# Fitting a nanobody to a DUF6471 domain-containing protein

How can one binding surface satisfy both charged and oily neighbours? On this DUF6471 domain-containing protein, the largely helical site sets glutamates and arginines beside isoleucine and methionine, so covering the hydrophobic groups risks cutting the charges off from water. Every structure and binding effect here is a computational prediction, not a measurement.

Target: MNREPGSRGLRPQSYEAWEQTAKELIEIEMMRRGIRYKQLSRLLEERGIYETPDQINRKVNRKRFSAAFLIACLCAMGVDTLPLK

Starting nanobody: QVQLQESGGGLVQAGGSLRLSCTTSGFTSGIKVISWFRQAPGEEREFVGAITLESGRTYYADSVKGRFTISRDNAKNTFYLQMNSLKTEDTAVYYCAALTYTRDGEFKIAYWGQGTQVTVSS

Predicted complex (target, then binder):
């Protein structure tokens, strides 16, 4: 029974909450950089990944995208580090 | 009607602290994020940080991490930007902004506050 004192974040979280977090990571980096889905689509294409703006939009809003999709989006936007809290 | 008003700006010495407030009214269910931006003369607006309304998660620009903290007070419909260890390069007009989804699901800034001046002197 060795838990860090004050670790509120160790309580079980729903999987839906983690899906929301993944969506927010993409959205916040897009906002920070002024990148919209059309631009993100172009950036992905430059890396050999073919997603239309509509496809990216749907994946992000459904929150059930692959880890590979997440990593590709963040890298395409130039994200070097990811704060996971 | 959605409205945002910043307050708490002023003149402060380097190394000092200042707390900005963003008082909100007229929020609809579509508002998902409150963000802080800043703009120095002759420069483009720069992201400072954000708080998501659903999860409460905060995000910060690298230049302010560890020095600035965003919080909210639901009872007062107010969001705060606590700025510590201020530097002269933090001098700017600070804006709060409310972000929403469009009908197409695109995430965008829908509403801006009017801004409050922060001046950090040596």
């Amino acid at each position: 029974m060795n838990r860090e004192p004050g670790s509120r974040g160790l309580r079980p979280q729903s999987y839906e909450a983690w899906e929301q977090t993944a969506k927010e990571l993409i959205e916040i980096e897009m906002m920070r950089r002024g990148i919209r889905y059309k631009q993100l689509s172009r950036l992905l294409e430059e890396r050999g990944i073919y997603e239309t703006p509509d496809q990216i939009n749907r994946k992000v809003n459904r929150k059930r995208f692959s880890a590979a999709f997440l990593i590709a989006c963040l890298c395409a936007m130039g994200v070097d580090t990811l704060p996971l809290k | 009607q959605v409205q945002l008003q910043e307050s708490g700006g002023g003149l402060v010495q380097a190394g000092g602290s200042l707390r900005l407030s963003c008082t909100t009214s007229g929020f609809t269910s579509g508002i998902k994020v409150i963000s802080w931006f800043r703009q120095a003369p002759g420069e483009e607006r720069e992201f400072v940080g954000a708080i998501t309304l659903e999860s409460g998660r905060t995000y910060y620009a690298d230049s302010v991490k560890g020095r600035f903290t965003i919080s909210r007070d639901n009872a007062k419909n107010t969001f705060y930007l606590q700025m510590n260890s201020l530097k002269t390069e933090d001098t700017a007009v600070y804006y709060c902004a409310a972000l929403t989804y469009t009908r197409d699901g695109e995430f965008k800034i829908a509403y801006w506050g009017q801004g409050t001046q922060v001046t950090v002197s040596s």

Residues are numbered sequentially along each chain, without an antibody numbering scheme. All swaps are in the binder, and the starting nanobody is the first lead.

## 1. Positions 52 and 101

Problem. Isoleucine goes in place of Thr52 in CDR2, and glutamate in place of Tyr101 in CDR3. The threonine touches target Glu24, while the tyrosine hydrogen-bonds to target Lys23 and Glu27. Is this a predicted upgrade for binding?

Solution. No, it is a predicted downgrade. No reliable pose emerges. Repulsion between the new glutamate and target Glu27 is plausible, but either swap could be responsible.

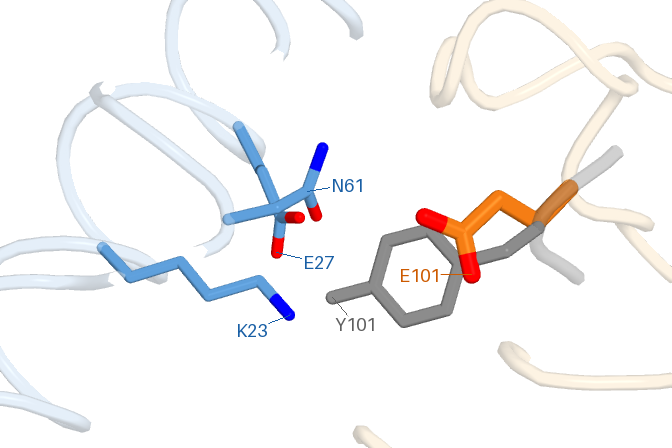
Glutamate (orange) in place of Tyr101 (gray), with target Lys23, Glu27 and Asn61 in blue. In every panel, a dashed line is a polar contact in that particular model; some don't hold up in repeat predictions, and the text doesn't count them.

## 2. Position 57

Problem. Asparagine goes in place of CDR2's Arg57, which rests against target Thr21. Is modelled binding stronger or weaker?

Solution. Far stronger in the model, and this variant becomes the current lead. The asparagine hydrogen-bonds to target Thr21 and Glu24, and binder Asp104 gains a salt bridge to target Arg36. A short, neutral amide probably fits these polar partners better than a long arginine.

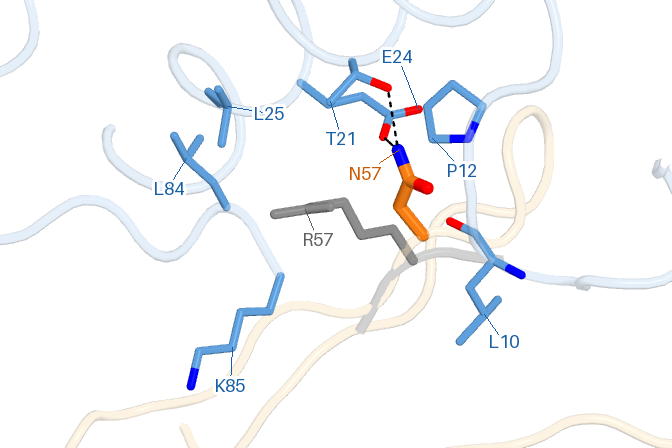
Asparagine in place of Arg57, with target Thr21, Glu24 and Leu25.

## 3. Position 55

Problem. Ser55 in CDR2 hydrogen-bonds to target Glu24. Could isoleucine in its place cost the binder some predicted grip?

Solution. No, the predicted grip stays about as before, and the lead is unchanged. Isoleucine lies against target Gln20 and Glu24, and this packing may offset the lost hydrogen bond.

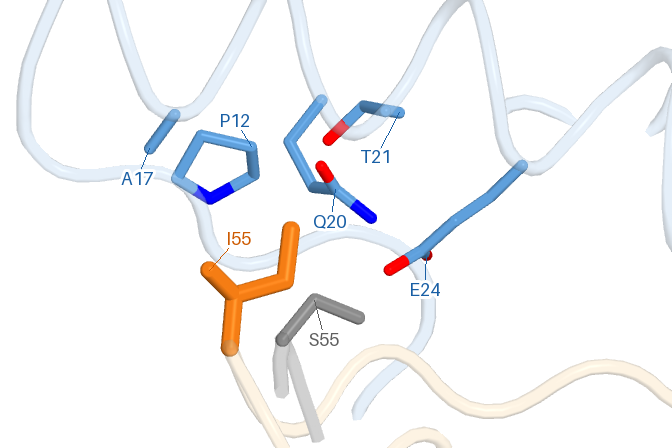
Isoleucine in place of Ser55, with target Gln20, Thr21 and Glu24.

## 4. Position 106

Problem. Glu106 in CDR3 forms a salt bridge with target Arg36 and hydrogen-bonds to the backbone of target Tyr37. Does phenylalanine in its place reduce computed affinity?

Solution. Yes, computed affinity decreases. The ring meets target Met30, Ile35 and Arg36, which apparently cannot repay the loss of both polar links.

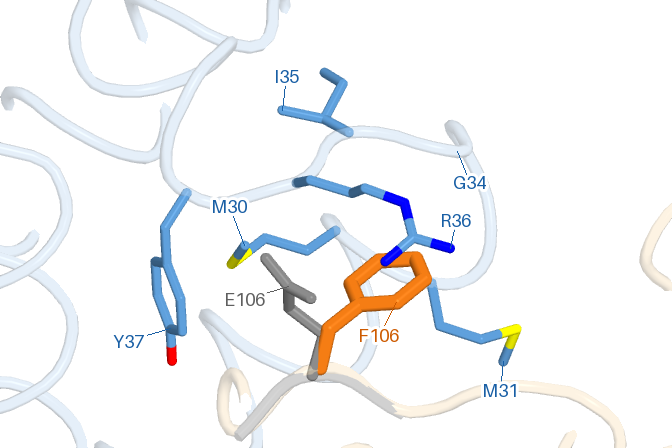
Phenylalanine in place of Glu106, with target Met30, Ile35, Arg36 and Tyr37.

## 5. Position 59

Problem. Tyr59 in CDR2 hydrogen-bonds to target Glu24 and leans on target Leu25 and Ile28. Determine whether predicted binding rises with methionine in its place.

Solution. No, it is predicted to fall sharply. Methionine keeps both hydrophobic neighbours but loses target Glu24, and the binder shifts. Oily contact alone seems insufficient here.

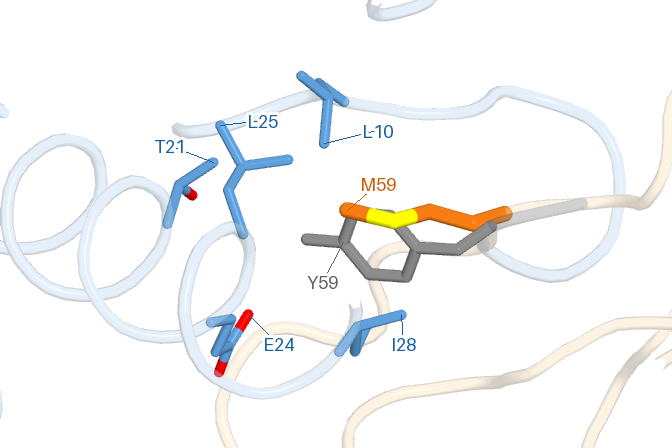
Methionine in place of Tyr59, with target Glu24, Leu25 and Ile28.

## 6. Position 59

Problem. Lysine goes in place of the same Tyr59, which spans target Glu24, Leu25 and Ile28. Is this a modelled upgrade over the current lead?

Solution. No, it is a large modelled downgrade, with no dependable placement of the binder. Lysine could in principle pair with the glutamate, but it probably cannot supply tyrosine's combination of broad ring and firmly positioned hydroxyl.

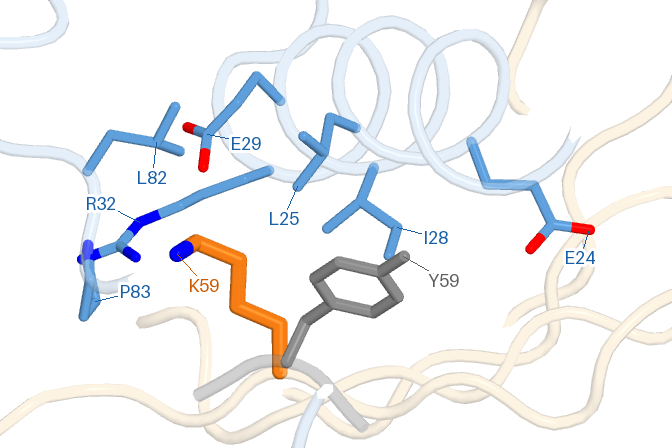
Lysine in place of Tyr59, with target Glu24, Leu25 and Ile28.

## 7. Position 54

Problem. Lysine goes in place of CDR2's Glu54, which touches target Gln20. Pick the word for expected binding: stronger or weaker?

Solution. Expected binding is much weaker. Lysine still reaches target Gln20 but sits near target Lys63, suggesting charge repulsion. Binder Asp104 also loses its salt bridge.

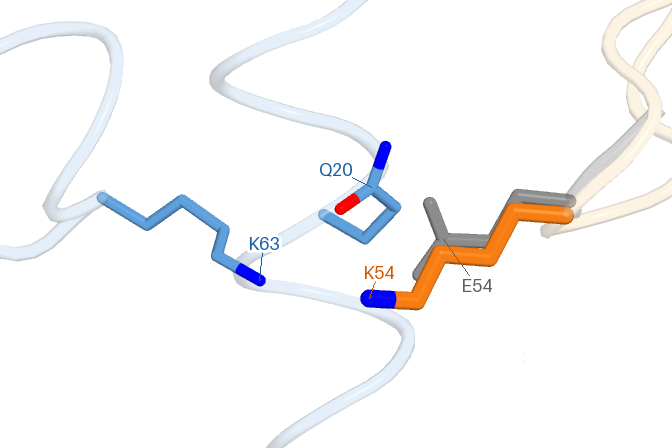
Lysine in place of Glu54, with target Gln20 and Lys63.

## 8. Positions 58 and 106

Problem. Glutamine goes in place of CDR2's Thr58, which grazes target Leu10, and tryptophan in place of Glu106, the partner of target Arg36 and Tyr37. Could this loosen the computed grip?

Solution. Yes, the computed grip loosens greatly. Glutamine finds no lasting contact, while tryptophan covers target Met30, Met31 and Arg36. The missing salt bridge is a likely cause, though this variant cannot separate the swaps.

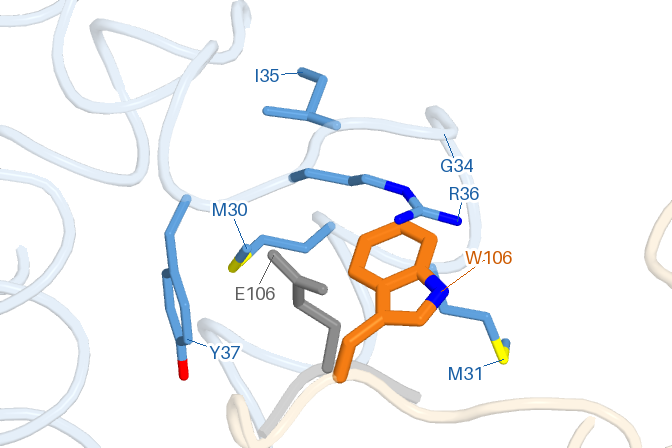
Tryptophan in place of Glu106, with target Met30, Met31 and Arg36.

## 9. Position 107

Problem. Phe107 in CDR3 sits against target Glu27, Ile28 and Met31. Does isoleucine in its place reduce predicted affinity?

Solution. No, predicted affinity seems steady, and the lead stands. Isoleucine retains only target Glu27, while the binder's framework Phe37 meets target Met31. The ring at 107 appears dispensable.

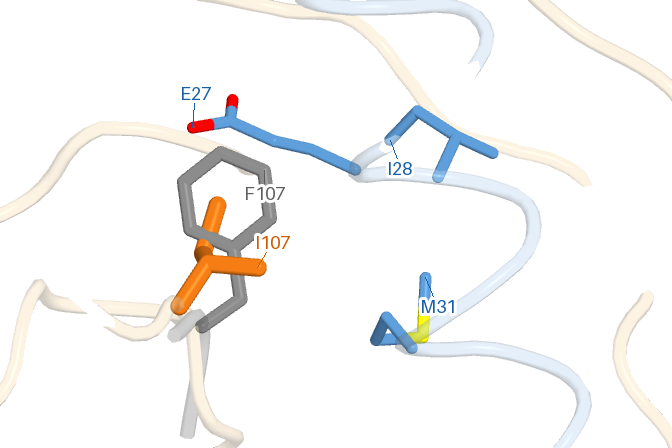
Isoleucine in place of Phe107, with target Glu27, Ile28 and Met31.

## 10. Position 57

Problem. Binder Asn57 hydrogen-bonds to target Thr21 and Glu24. Determine whether modelled binding rises with aspartate in its place.

Solution. No, modelled binding falls steeply, and the pose becomes uncertain. Aspartate has nearly the same shape but trades a hydrogen-bond donor for a negative charge, which target Glu24 probably repels.

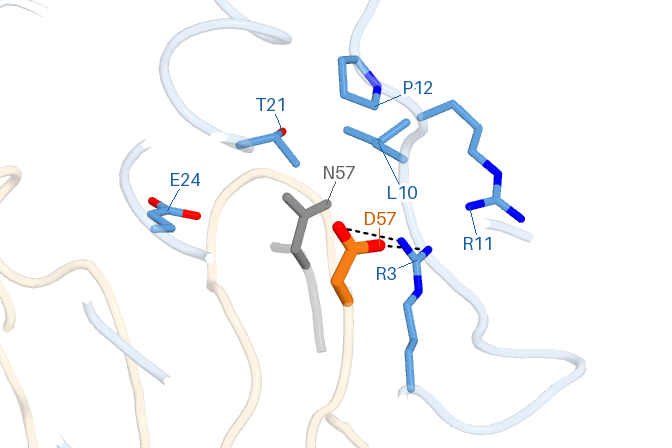
Aspartate in place of binder Asn57, with target Thr21 and Glu24.

## 11. Position 52

Problem. In the current lead, Thr52 hydrogen-bonds to target Glu24 and touches target Ile28. Is lysine in its place a predicted upgrade?

Solution. No, it is a severe predicted downgrade, despite a new salt bridge to target Glu24. The binder moves, losing contacts with target Gln20, Thr21 and Pro83. Accommodating the long, charged chain may cost more than the bridge returns.

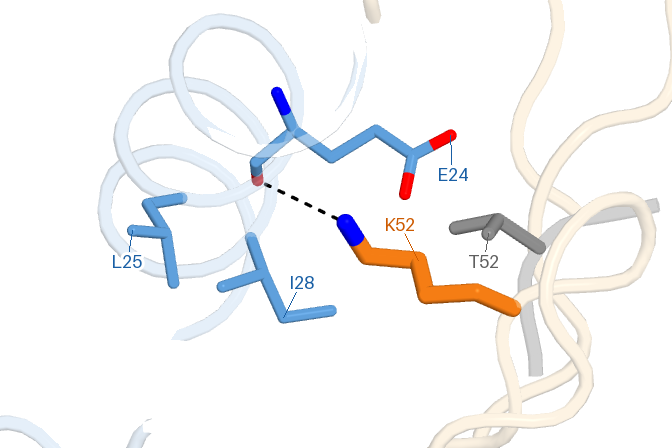
Lysine in place of Thr52, with target Glu24, Leu25 and Ile28.

## 12. Positions 57 and 105

Problem. Methionine goes in place of binder Asn57, the partner of target Thr21 and Glu24. Tyrosine goes in place of CDR3's Gly105, which brushes the target's Glu27, Tyr37 and Asn57. Is computed binding stronger or weaker?

Solution. Computed binding is far weaker, with no trustworthy pose to inspect. Lost amide hydrogen bonds, crowding where glycine sat, or both could explain it.

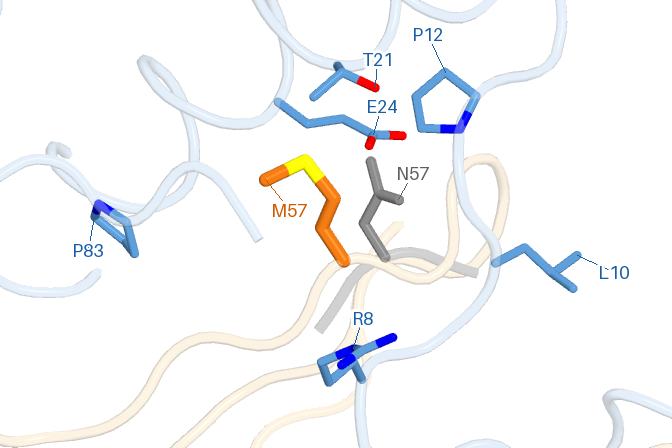
Methionine in place of binder Asn57, with target Thr21 and Glu24.

## 13. Positions 52 and 54

Problem. Phenylalanine goes in place of Thr52, beside target Glu24 and Ile28, and alanine in place of Glu54, beside target Gln20. Could the pair cost some predicted grip?

Solution. Yes, the predicted grip loosens. The ring contacts target Glu24, Glu27 and Ile28, but alanine has no stable partner and binder Asp104 loses its salt bridge. These losses may outweigh the packing, though neither swap is tested alone.

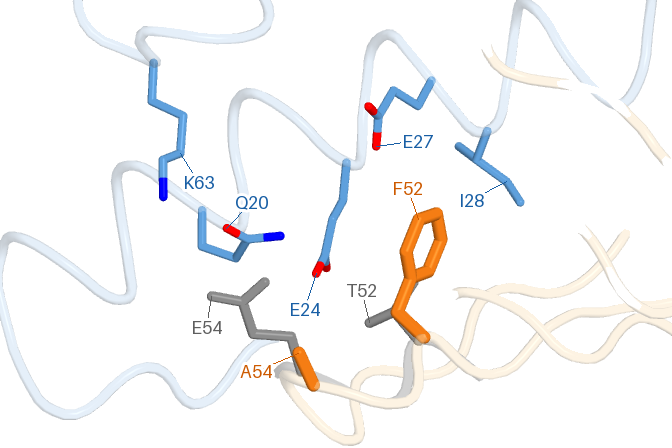
Phenylalanine and alanine in place of Thr52 and Glu54, with target Gln20, Glu24, Glu27 and Ile28.

## 14. Position 106

Problem. Tryptophan alone now goes in place of Glu106, which holds target Arg36 and Tyr37. Does this reduce expected affinity?

Solution. Yes, expected affinity drops a long way. Tryptophan rests on target Met30 and Arg36 without glutamate's polar links, the likely cause. The Thr58 swap is therefore not needed to explain variant 8.

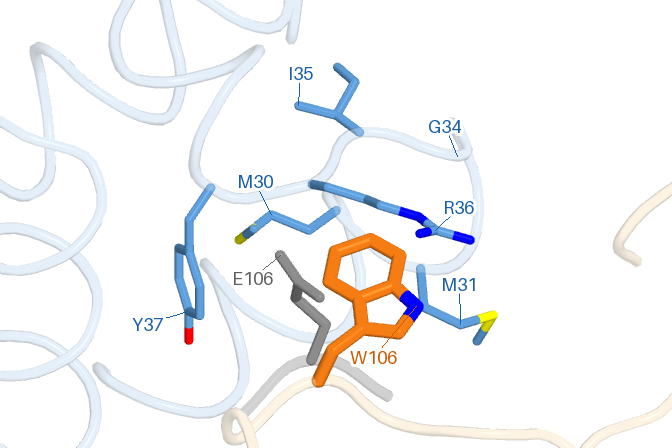
Tryptophan in place of Glu106, with target Met30, Arg36 and Tyr37.

## 15. Positions 52 and 107

Problem. Phenylalanine goes in place of Thr52, which contacts target Glu24 and Ile28, and leucine in place of Phe107, which contacts target Glu27, Ile28 and Met31. Determine whether predicted binding rises.

Solution. Yes, it is predicted to rise, and both swaps enter the current lead. Phe52 lies on target Glu24 and Ile28, and Leu107 on target Glu27. Binder Phe47 now reaches target Ile28, while binder Phe37 and Ile109 reach target Met31. Hydrophobic repacking may explain the gain, which cannot be assigned to either swap alone.

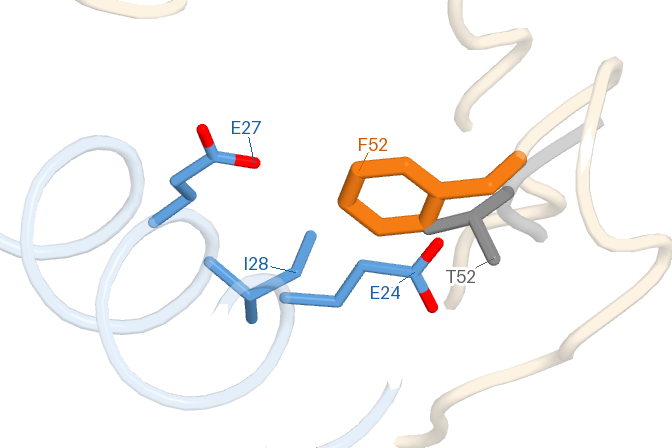
Phenylalanine in place of Thr52, with target Glu24, Glu27 and Ile28.

## 16. Position 99

Problem. Leu99 in CDR3 presses against target Met31. Is alanine in its place a computed upgrade?

Solution. Yes, it is a computed upgrade and is kept. Alanine still touches target Met31, and the binder resettles, perhaps because crowding eases. The contacts themselves do not explain the gain: binder Tyr101 loses a hydrogen bond to target Lys23, and binder Lys108 approaches the like-charged target Arg36.

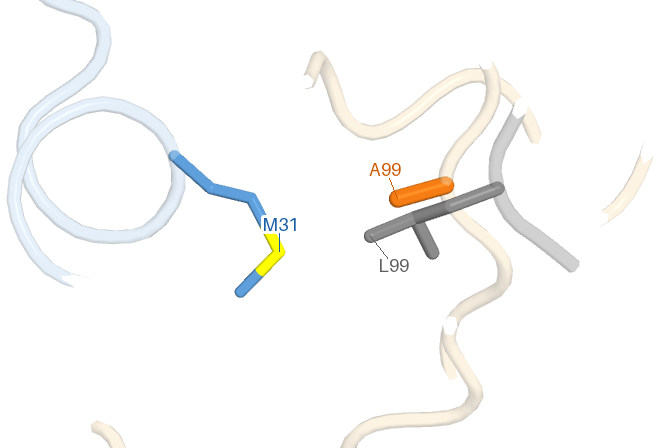
Alanine in place of Leu99, with target Met31.

## What this target wants

Variant 16 is the best overall, with predicted binding far above that of the start. It carries Phe52, Asn57, Ala99 and Leu107.

Final nanobody: QVQLQESGGGLVQAGGSLRLSCTTSGFTSGIKVISWFRQAPGEEREFVGAIFLESGNTYYADSVKGRFTISRDNAKNTFYLQMNSLKTEDTAVYYCAAATYTRDGELKIAYWGQGTQVTVSS

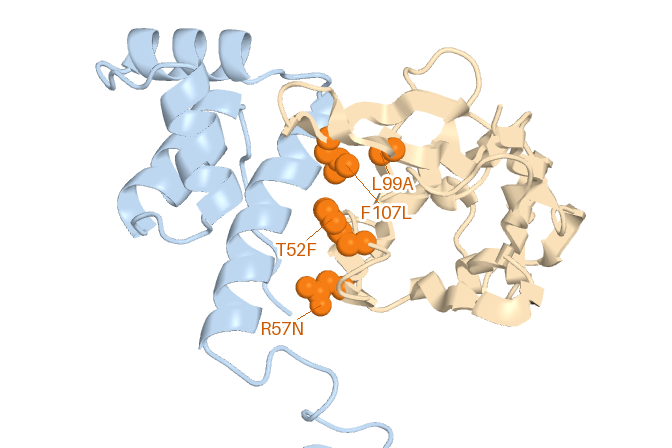
The final complex, with the target pale blue, the binder pale orange and the side chains that differ from the start as orange spheres.

The predictions favor neutral hydrogen-bond donors around target Glu24, especially binder Asn57 and Tyr59, while position 55 also tolerates isoleucine. In CDR3 they favor glutamate at 106 for target Arg36 and the Tyr37 backbone, and the best design keeps Tyr101 against target Glu27.

Around target Ile28 and Met31, fit appears to matter more than bulk. The favored binder combines framework Phe47, the Phe52 and Leu107 pair, and a small alanine at 99.

The predictions argue against lysine at binder positions 52, 54 and 59, aspartate at 57, and giving up polar links for methionine at 59 or an aromatic ring at 106.